# Tuning an antibody Fv against phosphoribosyl-ATP pyrophosphatase

The target is phosphoribosyl-ATP pyrophosphatase from Sediminitomix flava: MMEKNFAFSAQEGFRGAILQNYKTKQLLGIIYIAIDSLEELTLGQDIPVSANEKGKLIKIHHHNSQDSILLEVDSTSESTFEKEVNEKAGFIDYLSEIIADRKKADPSSSYTSSLFAKGINKVAQKVGEEAVEIVIEAKDDNKDLFMGEAADLLYHYLVLLEAKDYKLHEVIEVLEARHK

The starting Fv: VH: QVQLVQSGAEVKKPGSSVKVSCKASGGKSSIKNVSWVRQAPGQGLEWMGWINLNLGKTNYAQKFQGRVIITADESSNTAYMELNSLKSEDTAVYYCAKMPSIIKFGPKIIPGGYIYIWGQGTMVTVSS VL: DIVLTQTPLSLPVSLGDQASISCRSSQSLLHSDGNTYLHWYLQKPGQSPKLLIYKVSNRFSGVPDRFSGSGSGTDFTLKISRVEAEDLGVYFCSQSLKDPPITFGAGTKLELK

The predicted pose of the binder on its target:
């Protein structure tokens, strides 16, 4: 049963809310929330993503004009938008957040936390190792092995950035400047 | 070009132990994720255990729990399998086997992967 | 432990024949990541095993295209379209669905009639 405070189409007394997957950053769709209910949104509550699927509310973003809202949700739902607007590249930002959290955590709690505790030389060594492994796999026709080493390299690269207290967007700014 | 080179054949008495080495060489490969598999004469393949250096983890087949110790030395790029309290039934060829690298950063069960490089095998004979 | 049952245990062939080997799992090998973790190895006489097919149907580098794998869930098949002398040996299916244990089928010996 649909909650009285939510709708799947625009109507009077409701505001549009863009739904985003909190991990992949994919846009999932648009729902409408009764204006009186906006201040009652609670982190962790169920948000209807489609008629048959719900997601847990993770984060709320308000626009300055207050005429639109962005909700990050934990959901397995597929997007209602065209595939081209929903590439999963935003997962890298989520990974960076997880890595930052693991830098603060107890060294015994995860591989990544232990890697930070071992220090910058070990982190840099892992990047070098993964770079060699992907070069080896690039000379082969086994896609599965290549993607595994590519993922490992990307992951350790992000760990190295965090170990230096640098942000991925700073690297992107360098690339943007070079494009011009 | 990546090769796994194992230590030579061994003849052991019941009750003793054996330690087989497995060195990765060629192509600047590293020991990251290695299984040990054995094959008794005329028999099939039997997985013994696994070490994953990225996860800092070892796992052993229930049959070998308490008798097998799998270790690795990153500086020498060498994995080791030690089997204790040997019996005549432990007569077999012992293989080290390289598996794809795995990094775990969530609670999901991660598949063990497939074996894409096998060592040449080490014959261990246990006889009185 | 996940049990893999191979049939037949022995498969006599003539060179140039088609060959088909079955592997049945005691439970589904489909992982939540969408992949199915069933693999095929060939052990030629006097040699170590070698990877042929990973994740049901993917030929490993250097494996001739006369080898193909198929199946889903619990039932899997390895096919050889034209058996060559270098294909003789013992074929093993293997599963790696969960971290441990990895298990193997008993093997199918492909041999000349």

Binding effects and structures here are computed predictions, with no measurements behind them. Numbering is sequential along each chain, not an antibody scheme. Binder residues carry VH or VL, and unprefixed residues belong to the target.

The site is mostly helical and rich in acids. E129, E130 and E133 form a charged stretch near K126. A more hydrophobic region includes L95, Y111, Y155 and H156, along with R102 and D152. A loop from D140 to N142 leads into D144 and L145.

## The VH loops and the neighbouring VL contacts

Trial 1, VH N54R/S101Q, is predicted to diminish binding relative to the start, which remains the incumbent (the best design so far). Originally, VH N54 in CDR-H2 hydrogen bonds to K126, and VH S101 in CDR-H3 to D152. The variant cannot be placed reliably, so its contacts are unknown. Longer side chains may overshoot those partners, and arginine could repel K126.

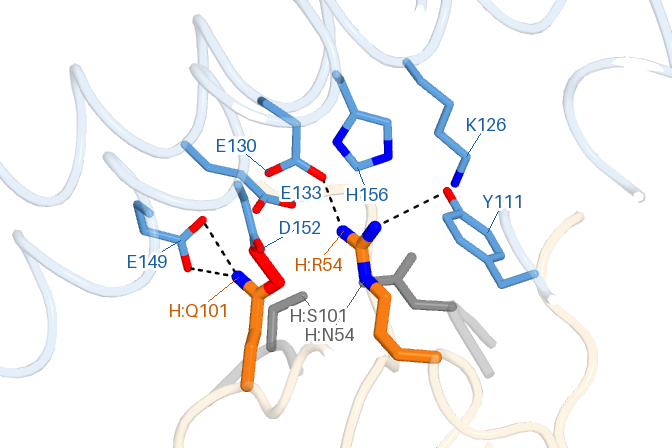
VH N54R/S101Q near K126 and D152, with old side chains gray, new ones orange and target residues blue. Dashes in these pictures mark polar contacts in a single prediction; the text counts only contacts that most of the models share.

Trial 2 makes VH K28W/N54W/F105Y, and predicted binding stays about level, so none is kept. VH W28 lies against V132, as the lysine does, while VH W54 trades a hydrogen bond for packing against Y111 and K126. VH Y105 keeps the backbone hydrogen bond to R102 but loses the phenylalanine's contacts with F91, L95 and Y155, and VH I103 leaves H156. The hydroxyl may suit that greasy spot poorly, offsetting gains elsewhere.

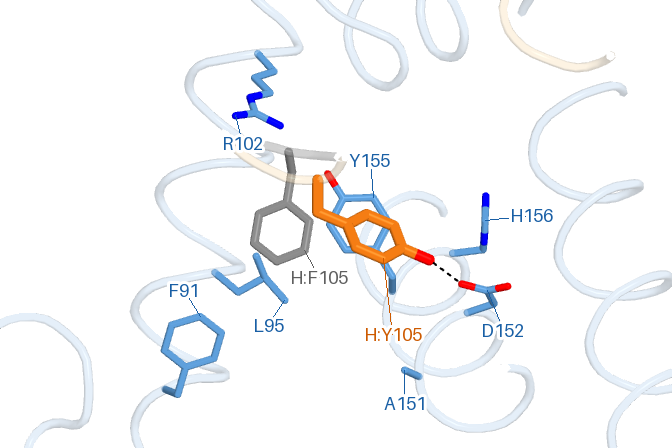
VH F105Y among F91, L95, R102 and Y155.

With VH N54F/P100I/Y116F and VL S61K, trial 3 is less likely to bind, by the model. In the incumbent, VH P100 and VH Y116 both rest on L145, while VH N54 and VL S61 hydrogen bond to K126 and D140, respectively. No dependable pose emerges. Phenylalanine cannot replace the asparagine's hydrogen bond, and removing proline may loosen CDR-H3, but the cause is unresolved.

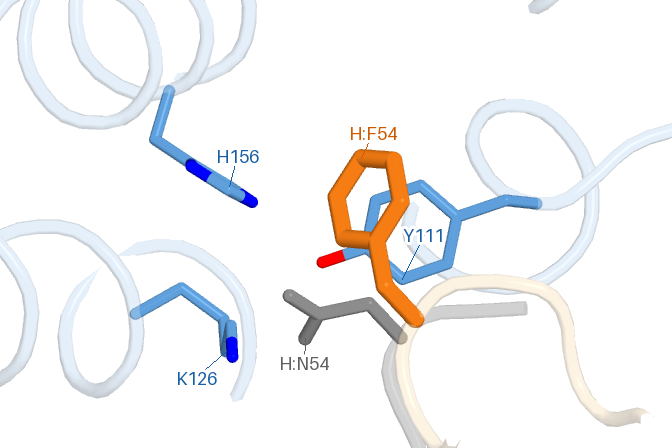
VH N54F overlaid on the incumbent's pose, near Y111, K126 and H156.

Trial 4, VH G27F/I103V, makes little difference to predicted binding, and the incumbent stands. VH F27 settles against I136, which the glycine only grazes. The shorter VH V103 retains Y111, D152 and Y155 but no longer reaches H156, and VH S30 loses its backbone hydrogen bond to E133. These gains and losses plausibly cancel.

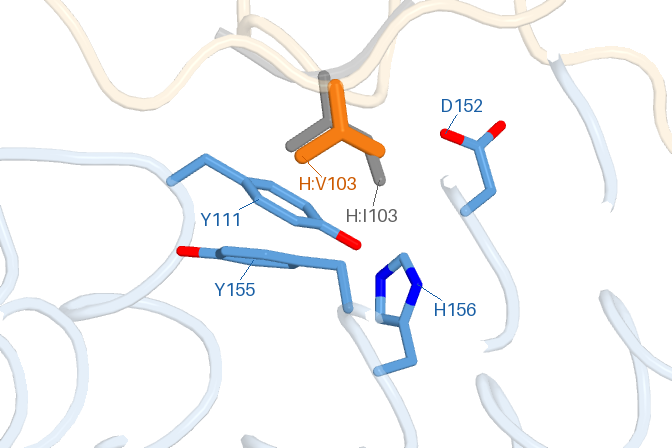
VH I103V with Y111, D152, Y155 and H156.

Trial 5 pairs VH K104D with VL Y54H and is about as likely to bind, so neither carries forward. VH D104 makes a backbone hydrogen bond to R102, which the lysine hardly contacts. In the framework, VL H54 stays against D144 but lacks the tyrosine's hydrogen bond to N142. One polar contact may simply compensate for the other.

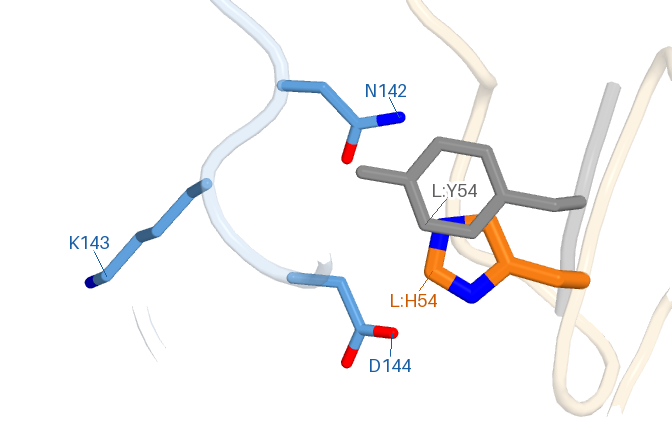
VL Y54H beside N142, K143 and D144.

In trial 6, VH Y116K with VL Y54L is predicted to diminish binding. The mutations remove the ring covering L145 and the tyrosine that engages N142 and D144. With no trustworthy pose, I can only infer that lysine is a poor partner for leucine, or that the lost bond to N142 matters here, although trial 5 tolerates that loss.

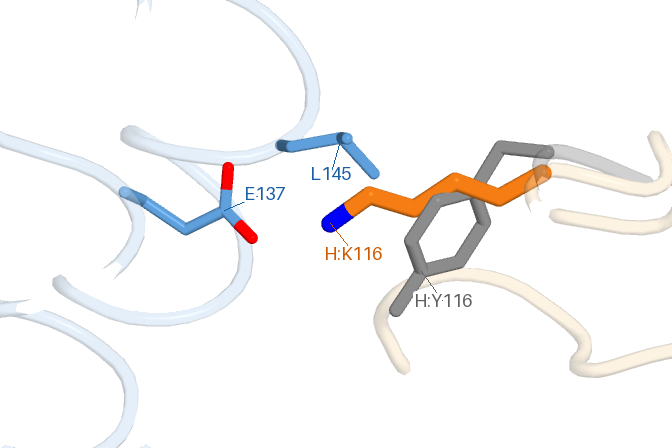
VH Y116K overlaid on the incumbent's pose, near E137 and L145.

## The CDR-H3 tip and CDR-L2

Trial 7, VH I103Y/K104P with VL F60Y, is predicted to boost binding and becomes the incumbent. VH Y103 keeps the isoleucine's contacts with Y111, D152 and H156, gives up Y155, and extends to K126 and E130, hydrogen bonding to the latter. Tyrosine seems well matched here, offering a ring for the aromatic neighbours and a hydroxyl for the carboxylate.

VH P104 now sits against Y111 and may stiffen the loop, while VH F105 gains Y111, D152 and H156. On the debit side, VH S101 loses its bond to D152, and VL Y60 keeps N142 but leaves L145. No single mutation can take the credit.

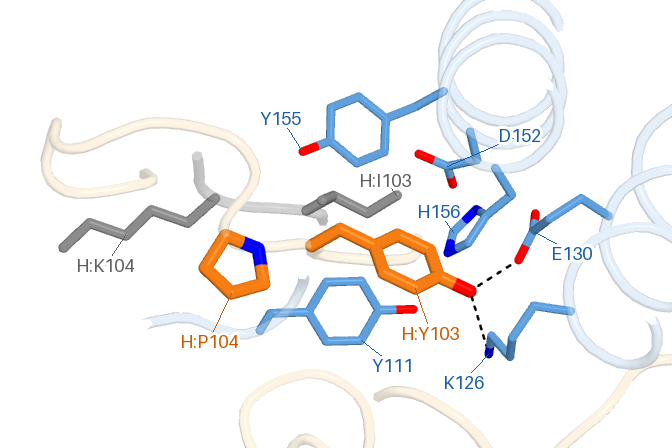
VH I103Y/K104P with Y111, K126, E130, D152 and H156.

Trial 8 combines VH G106F and VL S61E, giving a design that is more likely to bind, by the model. Both carry forward. Where the glycine merely brushes R102, VH F106 reaches L95, a natural hydrophobic pairing. VL E61 exchanges the serine's hydrogen bond to D140 for one to the D141 backbone and lies against both residues. It also brings a negative charge close to D140, so it could be helping or just tolerated.

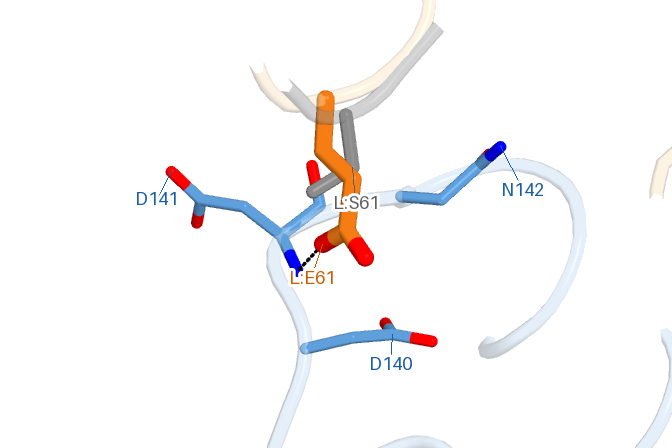
VL S61E beside D140, D141 and N142.

VH Y103I/F106V, in trial 9, is predicted to diminish binding sharply. VH I103 still meets Y111 and D152 but loses E130 and H156. VH V106 falls short of L95, only skimming Y94 and R102. VH P104 and VH F105 both come away from Y111, and new contacts elsewhere, including a salt bridge from VH E74 to K122, do not compensate. The larger rings probably help seat the whole tip.

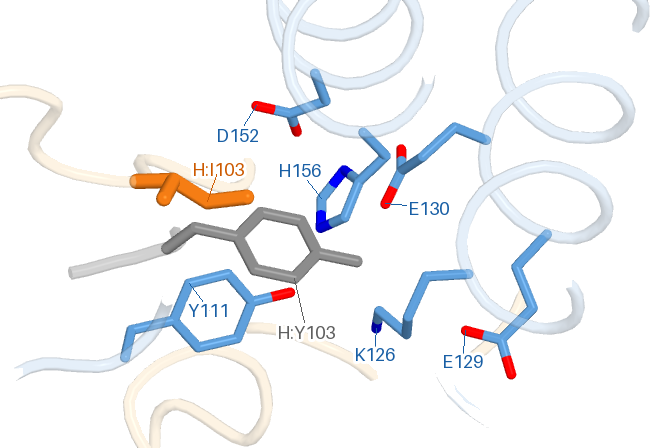
VH Y103I with Y111, E130, D152 and H156.

Trial 10 introduces VH S30N/Y103H/P104Y/F106D and is far less likely to bind, by the model. VH N30 still hydrogen bonds to E133 but drops the backbone bond. VH H103 preserves much of the tyrosine's packing without reaching E130. Neither VH Y104 nor VH D106 holds a stable contact, and VH F105 shifts from Y111, D152 and H156 to L95. Lost reach and a charge replacing a hydrophobic ring are both plausible causes.

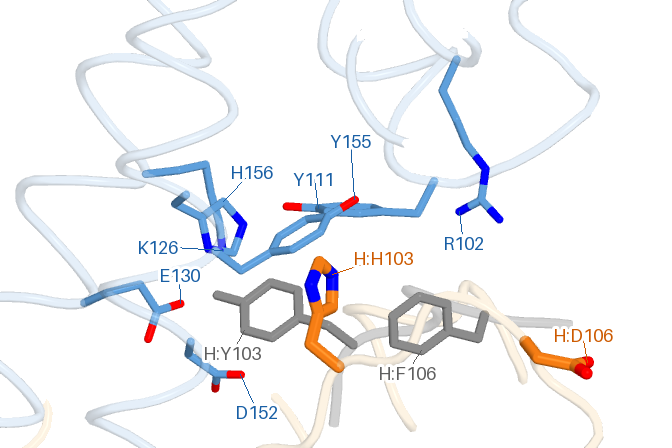
VH Y103H/F106D with R102, Y111, E130, D152 and H156.

Trial 11 tests VH Y103E/F106D/P107E with VL E61K, which is predicted to diminish binding greatly. VH E103 hydrogen bonds to Y111 and pairs with K126, but lands near the acids E130 and D152. VH D106 gives up L95, VH E107 only grazes S109 and S110, and VH F105 again loses Y111, D152 and H156. VL K61 turns a like-charge approach to D140 into a salt bridge, yet any benefit appears swamped by putting an acidic loop against an acidic surface.

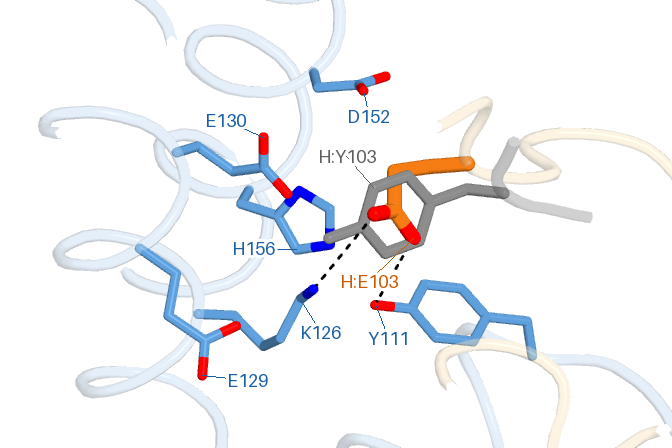
VH Y103E among Y111, K126, E130 and D152.

## CDR-H1 and the length of CDR-H3

For trial 12, VH S29Y/S30K/M99G/I109P is predicted to boost binding, and the incumbent takes all four. VH Y29 leans on E133, which the serine scarcely reaches. VH K30 trades hydrogen bonds to E133 for packing and a salt bridge with E129. Nearby, VH K32 gains packing against E129 and a salt bridge to E133, so better charge matching is an attractive explanation. VH positions 99 and 109 have no lasting target contact before or after, and the contacts cannot tell us what they contribute.

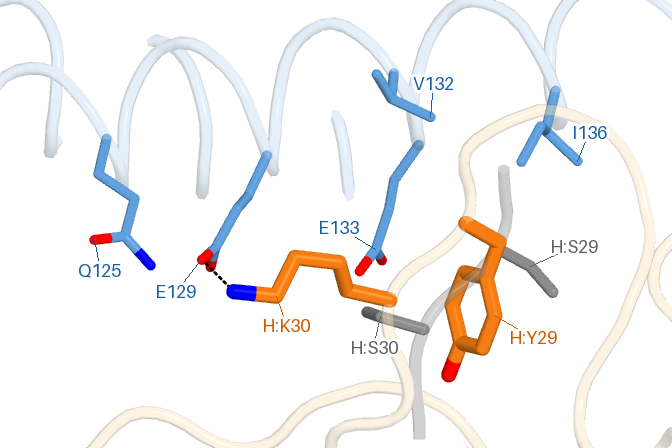
VH S29Y/S30K near E129, V132, E133 and I136.

Trial 13, VH Y29F/K30S/P104A/F105V, is much less likely to bind, by the model. It removes the hydroxyl from the ring at E133, the lysine paired with E129, the proline against Y111, and the ring spanning Y111, D152, Y155 and H156. The variant's placement is uncertain, but weakening two parts of the interface together could explain the drop.

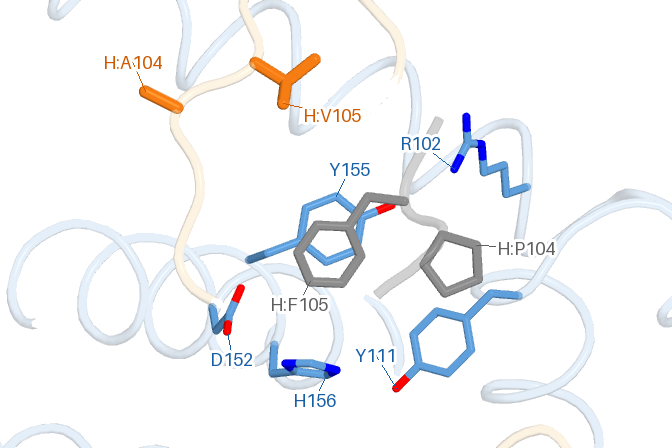
VH P104A/F105V overlaid on the incumbent's pose, near R102, Y111, Y155 and H156.

## CDR-H3 and the VL framework

In trial 14, VH P104F/F106I with VL Y54K/Y60L is predicted to diminish binding severely. In the incumbent, those VH residues meet Y111 and L95, while both VL tyrosines lie against N142. There is no reliable pose from which to read new contacts. The tip may need particular shapes beyond mere hydrophobicity, or the lost VL rings may be responsible.

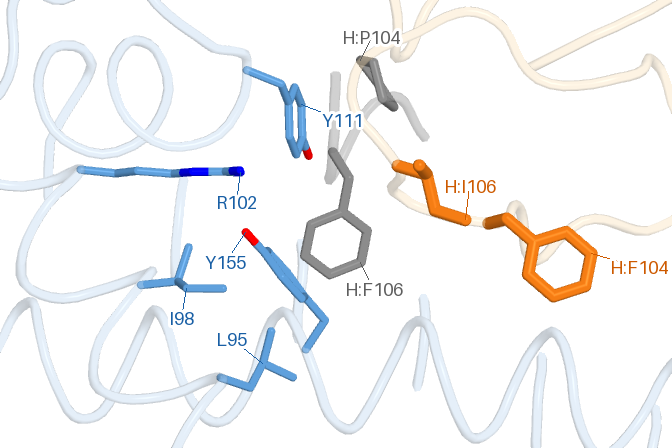
VH P104F/F106I overlaid on the incumbent's pose, near L95, I98, R102 and Y111.

Trial 15 makes VH P100Y/Y103R/Y114K and VL Y54F, leaving the Fv far less likely to bind, by the model. The incumbent's VH P100 and VH Y114 cover L145, VH Y114 hydrogen bonds to N142 and D144, VL Y54 to N142, and VH Y103 to E130. The variant has no convincing pose, so blame cannot be assigned. Adding positive charge near acids is apparently not enough to make up for disturbing this fit.

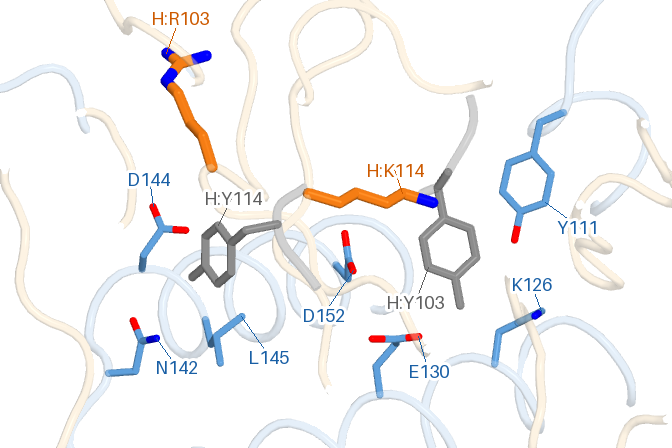
VH Y103R/Y114K overlaid on the incumbent's pose, near E130, N142, D144, L145 and D152.

VH F105L with VL Y54D, in trial 16, is predicted to diminish binding strongly. Again the new contacts cannot be determined. Leucine may fill the space between Y111, Y155 and H156 less well than phenylalanine, and aspartate replaces a ring resting on D144 with a potentially repulsive charge. Either could account for the result.

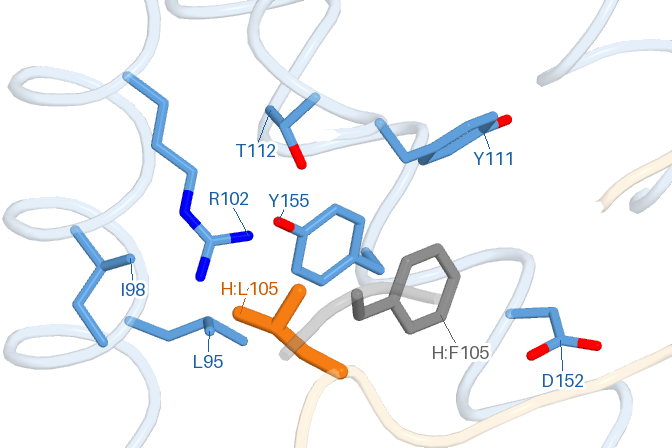
VH F105L overlaid on the incumbent's pose, near R102, Y111, D152 and Y155.

## The whole interface

The best design overall comes from trial 12 and carries VH S29Y/S30K/M99G/I103Y/K104P/G106F/I109P with VL F60Y/S61E. By the model, it is far more likely to bind than the start, though confidence in its interface is only moderate.

Its sequence: VH: QVQLVQSGAEVKKPGSSVKVSCKASGGKYKIKNVSWVRQAPGQGLEWMGWINLNLGKTNYAQKFQGRVIITADESSNTAYMELNSLKSEDTAVYYCAKGPSIYPFFPKPIPGGYIYIWGQGTMVTVSS VL: DIVLTQTPLSLPVSLGDQASISCRSSQSLLHSDGNTYLHWYLQKPGQSPKLLIYKVSNRYEGVPDRFSGSGSGTDFTLKISRVEAEDLGVYFCSQSLKDPPITFGAGTKLELK

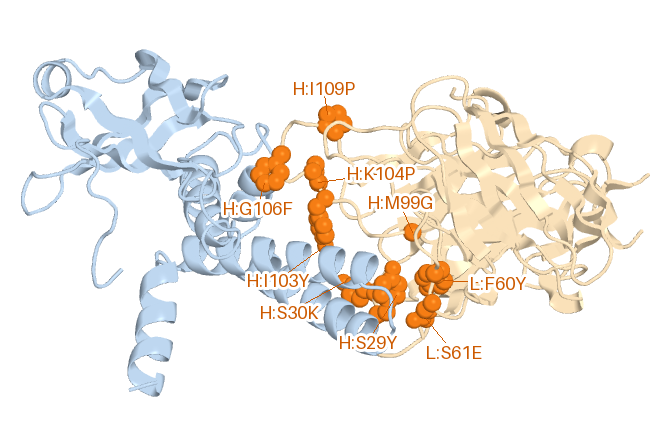
The final complex, with the target pale blue, the Fv pale orange and side chains that differ from the start as orange spheres.

The predictions favor an aromatic CDR-H3 tip: tyrosine at VH 103 to reach E130, proline at VH 104 against Y111, phenylalanine at VH 105 among Y111, Y155 and H156, and a large hydrophobic ring at VH 106 for L95. They also favor lysines at VH 30 and VH 32 facing the E129 to E133 stretch, with VH Y29 alongside.

Around N142, D144 and L145, the favored design keeps VH P100, VH Y114, VH Y116 and VL Y54 for packing and hydrogen bonds, plus the salt bridge from VL K55 to D144.

The predictions argue against shrinking the tip's rings, loading it with acids, or swapping the interface tyrosines for charged residues. Since every trial changes several positions, these preferences are best supported as combinations.